Designing a minibinder for a methylase-associated X1 domain

The target is a bacterial methylase-associated X1 domain-containing protein.

Target sequence: MKDPYNRKYRIYAFNCNNPPGGRPINEYKIVLNVGQEQGKRGNFDYSDGCFPIVIGYVKQHDVFVLWDSTKHKDFGFNKNMQVKSETILRALASPTSLQKRRTWNGEETIIAARSEYLIDALNKRISLLHDEMVGE

Starting binder sequence: MLSLEVRLAAALSGVDDPVEVEKRFNDDDHREEVTFTLADGSRRVARFRRLEDDGVRFDAELTLSGDRATVVLR

All structures and effects described here are computed by a structural model, and are likely but unverified by experiment.

1. Q: What does L12N/R57Q, in the binder's first helix and fourth strand, do to the starting design? A: Predicted affinity is far lower. N12 gives up leucine's hydrophobic contact with target L118 and only grazes I119. Q57 still lies against target R10 and Y12 but loses the salt bridge to D45. Either loss could be responsible, and the starting design is kept.

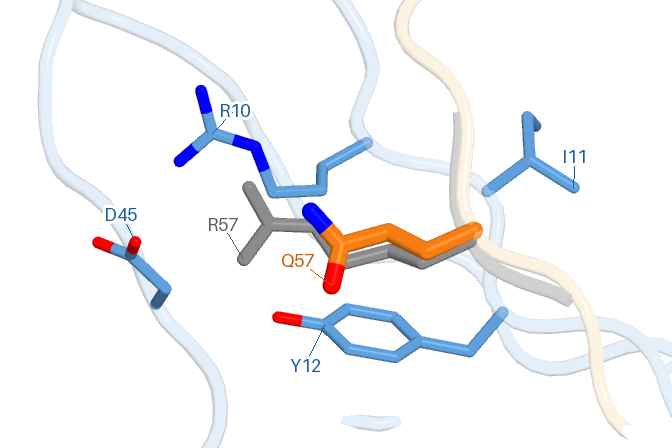
R57Q is shown with target R10, I11, Y12 and D45, with the old side chain gray, the new one orange and target residues blue. In every panel, a dashed line is a polar contact in that particular model; a bond that most other predictions lack is treated as absent in the text.

2. Q: What follows from reversing a charge on the fourth strand with D59R? A: The modelled interface deteriorates. Binder D59 forms a salt bridge with target R10, whereas R59 finds no stable partner. The binder shifts, and its I-beam of paired strands loses the backbone hydrogen bond from L62 to target R7. Repulsion from target R10 is a plausible cause, and D59 stays.

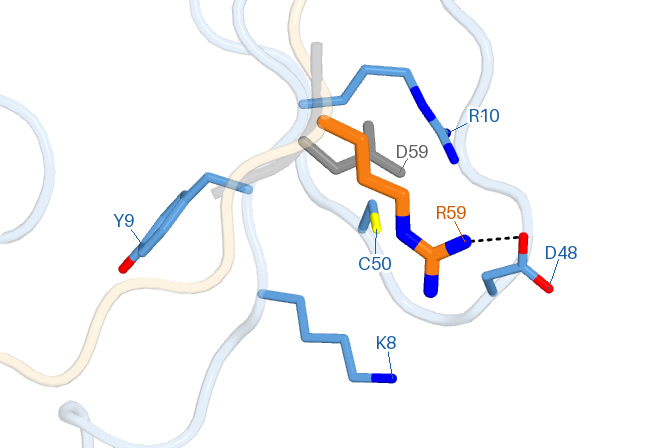
D59R is shown with target K8, Y9, R10, D48 and C50.

3. Q: How does E52P, in the third strand, fare? A: Predicted affinity increases. The glutamate rests against target N33, and proline keeps that contact while adding G35. Its compact, rigid ring probably fits this target loop better than a flexible, charged chain. This becomes the best design so far.

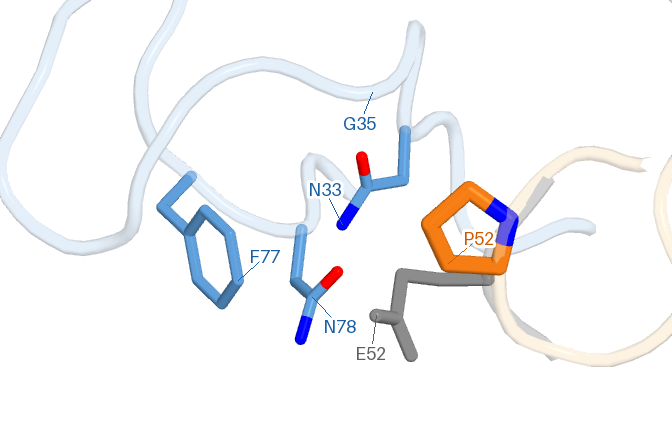
E52P is shown with target N33, G35, F77 and N78.

4. Q: What happens when R7Y/G55A/F58A/L64F is added? A: The modelled interface improves, and all four mutations are carried forward. Binder Y7 trades arginine's polar links to target D62 and S115 for contact with K59, while staying against Y57. A55 settles against target F14, and F64 meets target N123. A58 keeps the backbone hydrogen bond to target I11, which binder A60 now touches as well. Closer packing may explain the gain, but no single mutation can be credited.

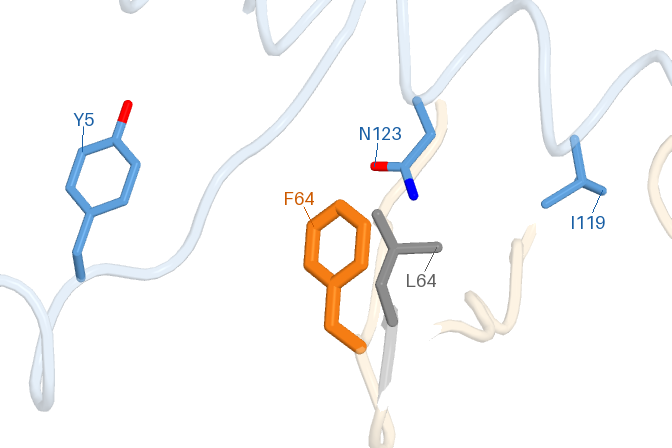
L64F is shown with target Y5, I119 and N123.

5. Q: Does M1E, at the binder's N-terminus, make a difference? A: Predicted affinity is about the same. Methionine only brushes target K59, and glutamate forms no lasting contact despite its complementary charge. The chain end may be too mobile to hold a salt bridge. M1 is retained.

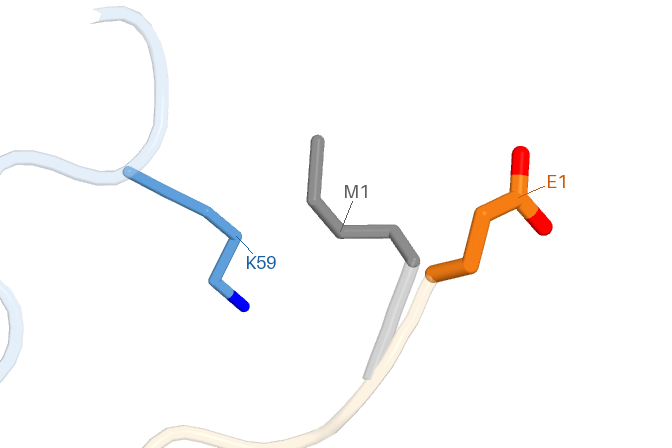
M1E is shown with target K59.

6. Q: What about an uncharged side chain on the fourth strand, D59M? A: The modelled interface is essentially unchanged. The salt bridge to target R10 disappears, and methionine leans on target C50 instead. The bridge is therefore replaceable, which suggests that its loss alone does not explain D59R. The best design so far keeps D59.

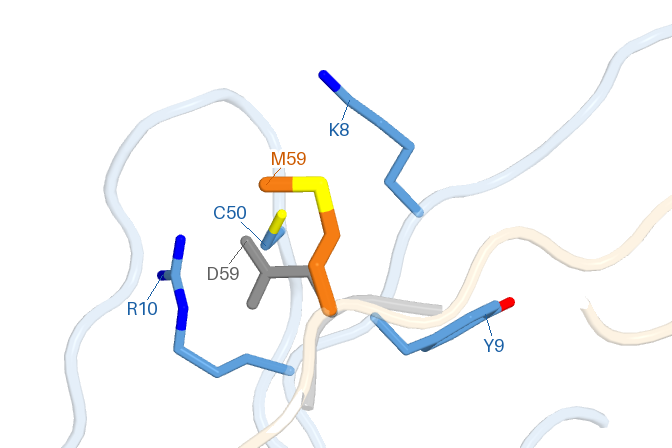
D59M is shown with target K8, Y9, R10 and C50.

7. Q: What comes of S3H/A58F, which restores a starting residue in the fourth strand? A: Predicted affinity decreases. H3 loses serine's faint contact with target K59. F58 keeps the backbone bond to target I11, but binder L12 now touches I11 in place of A60. The large ring may disturb the packing here, although histidine could also contribute. Neither mutation is kept.

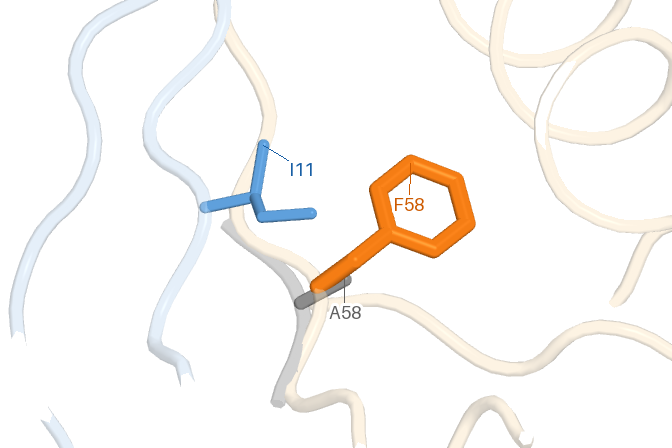
A58F is shown with target I11.

8. Q: How does the binder respond to D59W? A: The modelled interface deteriorates sharply. The model cannot place this variant on the target with confidence, so no new contacts can be described. Tryptophan removes the salt bridge to target R10, but methionine does so harmlessly, making the bulky, rigid ring the likelier problem. The variant is dropped.

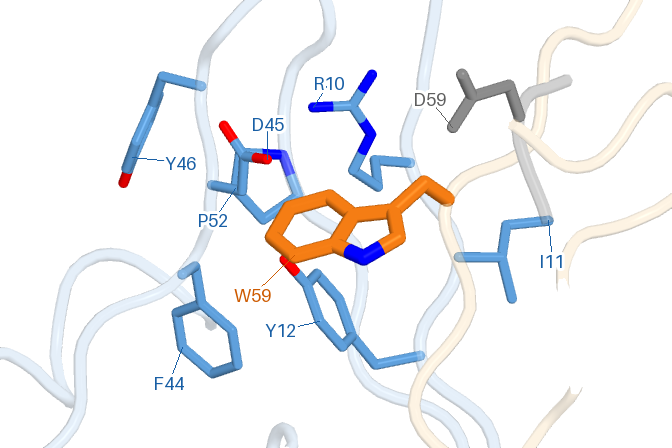
D59W is laid onto the earlier design's pose, with target R10, I11, Y12, F44, D45, Y46 and P52.

9. Q: What is the effect of S13F/L62I, in the first helix and fourth strand? A: Predicted affinity is higher, making this the best design so far. Neither residue at binder position 13 has a stable target contact. I62 stays against target Y9, gives up L122 and makes a backbone hydrogen bond to R7. Nearby, binder E61 gains a hydrogen bond to target N6, and F64 pairs with the backbone of Y5. Isoleucine favors strand geometry and may tighten the pairing, though an indirect effect of F13 cannot be excluded.

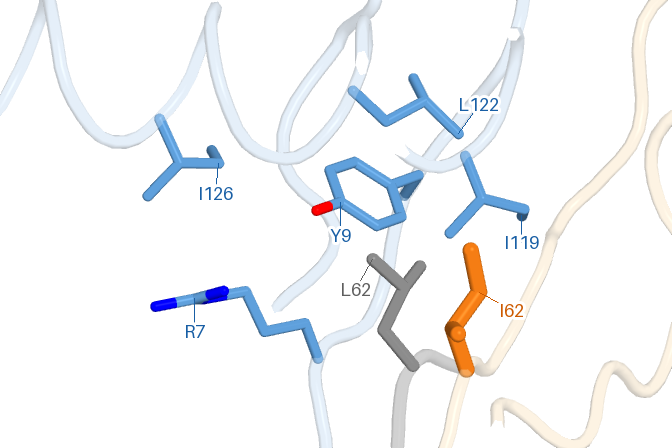
L62I is shown with target R7, Y9, I119, L122 and I126.

10. Q: Where does S3P/S65D leave the design? A: Predicted affinity hardly moves. P3 lightly touches target K59, while D65 loses serine's marginal contact with target D3 and P4. Both positions seem peripheral, and the serines stay.

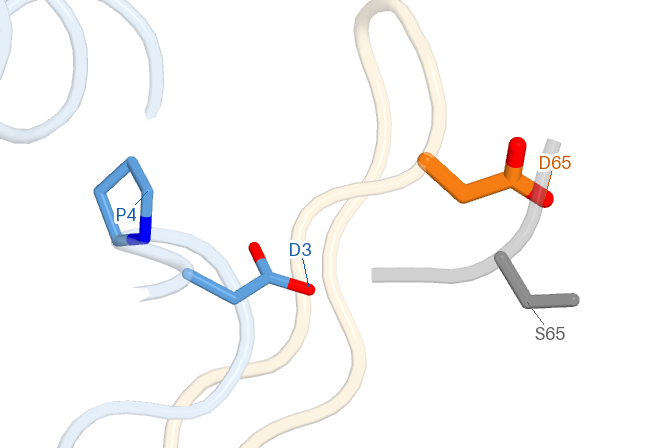
S65D is shown with target D3 and P4.

11. Q: What if the third and fourth strands become more hydrophobic through L51F/A60L/E61M/T63A? A: Predicted affinity falls steeply. F51 adds contact with target Y12, and L60 with Y9 and I11. However, M61 and A63 lose both side-chain hydrogen bonds to target N6, and binder F64 leaves target I119. The lost polar bonds or crowding by larger residues may outweigh the added contacts. The set is discarded.

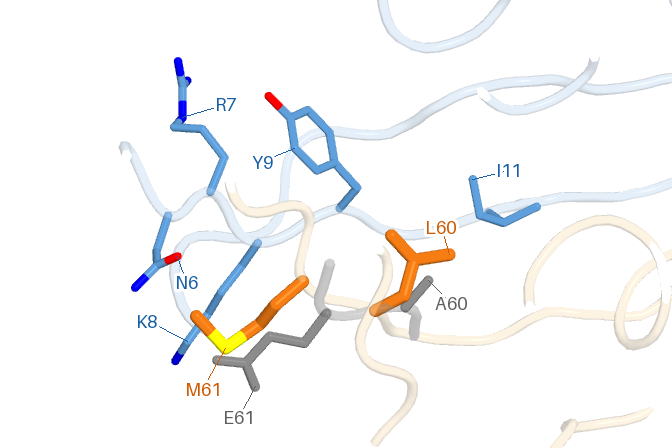
A60L and E61M are shown with target N6, R7, K8, Y9 and I11.

12. Q: What does K23E/A58V, in the first and fourth strands, bring? A: The modelled interface is about as good as before. Binder position 23 has no steady contact with either charge. V58 preserves the backbone bond to target I11, which binder L12 also reaches. A modest increase in size seems tolerable at 58, but the variant is not adopted.

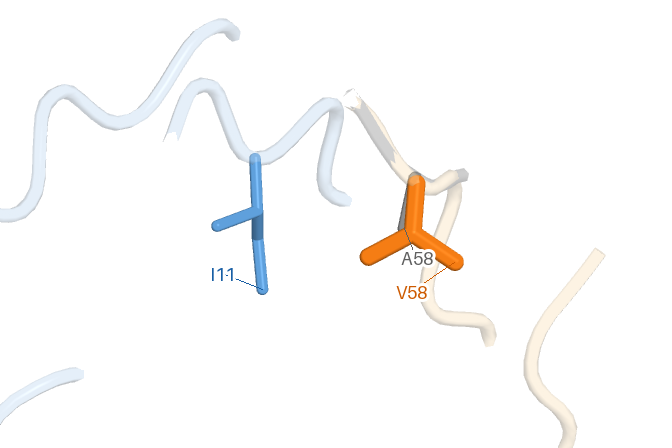
A58V is shown with target I11.

13. Q: How does L4P/L8R, within the first helix, turn out? A: Predicted affinity is much lower. Binder L4 covers target A13, F14, N15 and Y57, whereas proline merely skims N15. R8 moves into that patch and hydrogen-bonds to N15, abandoning leucine's contact with target F64. Binder A11 also loses target S115 and L118. A charge on this largely hydrophobic surface, with the helix displaced, is a likely explanation. Both leucines stay.

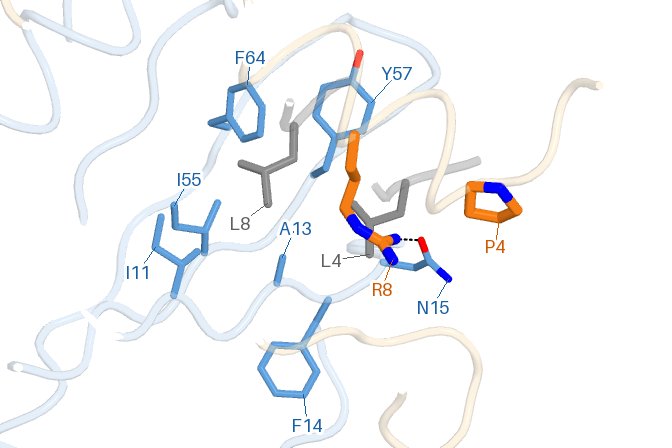
L8R and L4P are shown with target I11, A13, F14, N15, I55, Y57 and F64.

14. Q: Does it matter if D53N neutralizes the loop between the third and fourth strands? A: Predicted affinity shows no real change. Both side chains graze target N15, and asparagine also brushes N78. Such light contacts apparently depend little on charge, and D53 is retained.

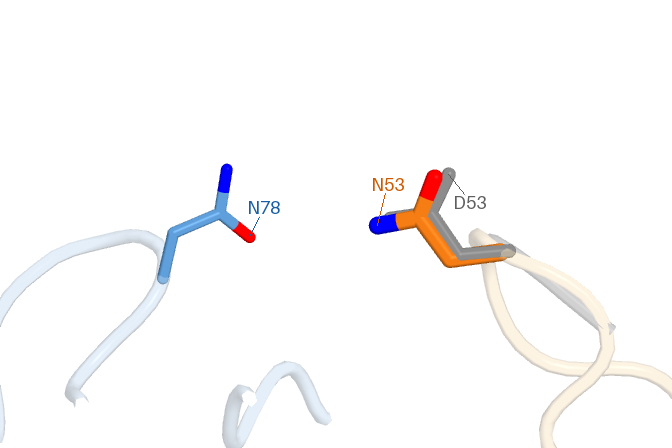
D53N is shown with target N78.

15. Q: And a charge reversal in the first strand, E20R? A: The modelled interface neither improves nor deteriorates. Neither side chain holds a contact with the target, which probably explains the indifference. The best design so far stands.

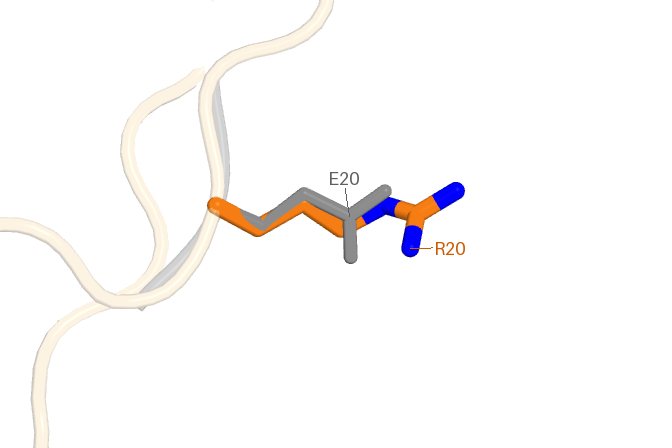
E20R is shown, with no target residue close enough to be drawn.

16. Q: What results from L4F/A11E/R57K/G66D? A: There is a large decrease in predicted affinity. F4 loses target N15, and E11 loses L118 while bringing a charge beside target F64. K57 remains positive but does not keep the salt bridge to target D45. D66 loses glycine's backbone hydrogen bond to target D3. Binder Y7 gains hydrogen bonds to target D62 and S115, evidently too little to compensate. The damage cannot be assigned to one mutation, and none is kept.

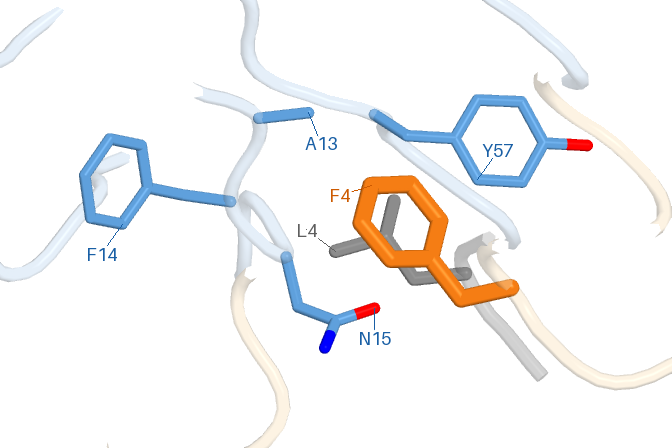
L4F is shown with target A13, F14, N15 and Y57.

17. Q: How does Y7L/A55S compare? A: Predicted affinity stays roughly level. Leucine contacts target Y57 and K59 as tyrosine does, and serine takes alanine's place against F14. Position 7 thus seems not to need an aromatic ring, and 55 accepts another small residue. Y7 and A55 remain.

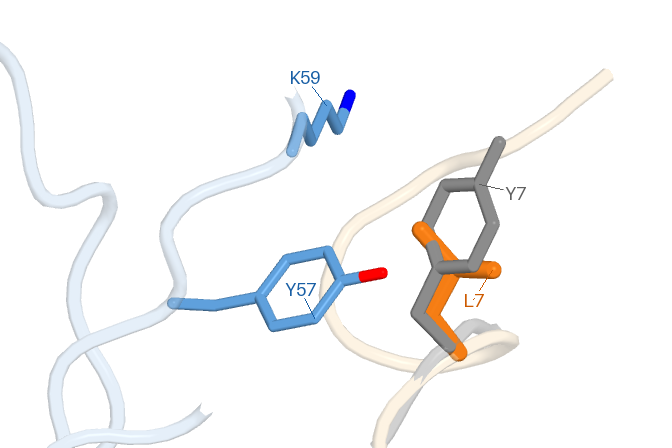
Y7L is shown with target Y57 and K59.

18. Q: What does A11F/F64L, in the first helix and fourth strand, do? A: The modelled interface deteriorates. F11 still meets target F64 and S115 but loses L118. Binder L64 keeps target N123, yet loses I119 and both the packing and backbone bond with Y5. Extra bulk under the helix, reduced coverage at the strand's end, or both could be responsible. The variant is set aside.

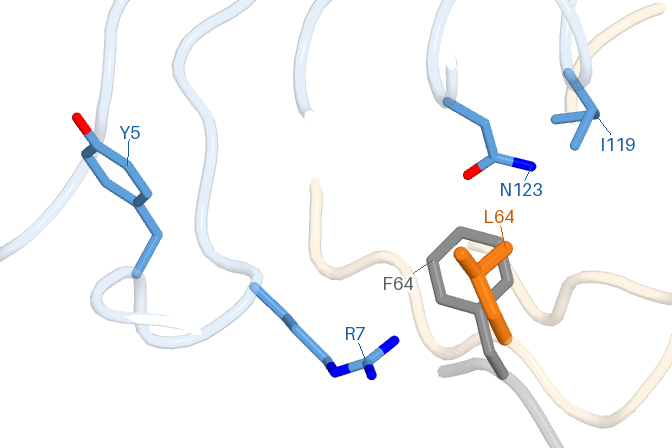
F64L is shown with target Y5, R7, I119 and N123.

The best design overall is variant 9, which carries R7Y/S13F/E52P/G55A/F58A/L62I/L64F. Its predicted affinity is far higher than that of the starting design, and its interface is modelled with confidence.

Final binder sequence: MLSLEVYLAAALFGVDDPVEVEKRFNDDDHREEVTFTLADGSRRVARFRRLPDDAVRADAEITFSGDRATVVLR

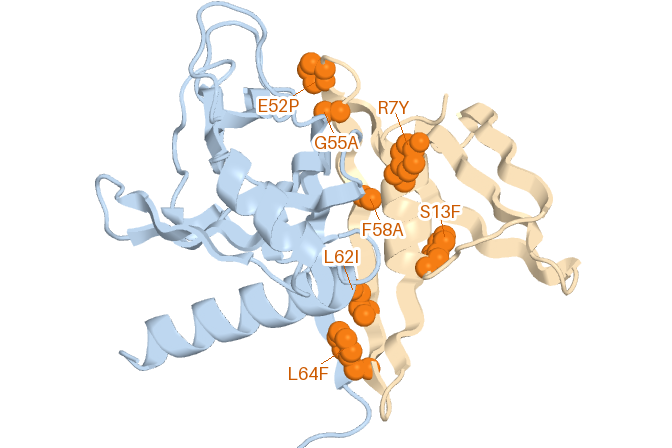
The final complex is shown with the target pale blue, the binder pale orange and side chains that differ from the start as orange spheres.

What does this target want from a binder? The predictions favor an edge strand, binder residues 56 to 64, that pairs backbone to backbone with target Y5 through A13. Along it, they favor arginine at 57 to reach target D45, small residues at 58 and 60, and isoleucine at 62 against target Y9. E61 and T63 supply hydrogen bonds to target N6, and phenylalanine at 64 covers target Y5, I119 and N123. Binder position 59 accepts aspartate or methionine. Just before the strand, proline at 52 suits target N33 and G35, and a small residue at 55 suits F14.

The predictions also favor a hydrophobic face on the first helix: leucines at 4, 8 and 12, tyrosine or leucine at 7, and alanine at 11, spread over target F14, Y57, F64 and L118. Apart from those at 52 and 59, these preferences rest on mutations made in groups and are less certain.

The clearest things to avoid are arginine and tryptophan at binder position 59. Predicted affinity is also lower in variants that put polar residues or proline on the helix's contact face, enlarge position 11, or remove the side-chain bonds to target N6 or D45. The changes tried at binder positions 1, 20, 23, 53 and 65 offer no predicted gain.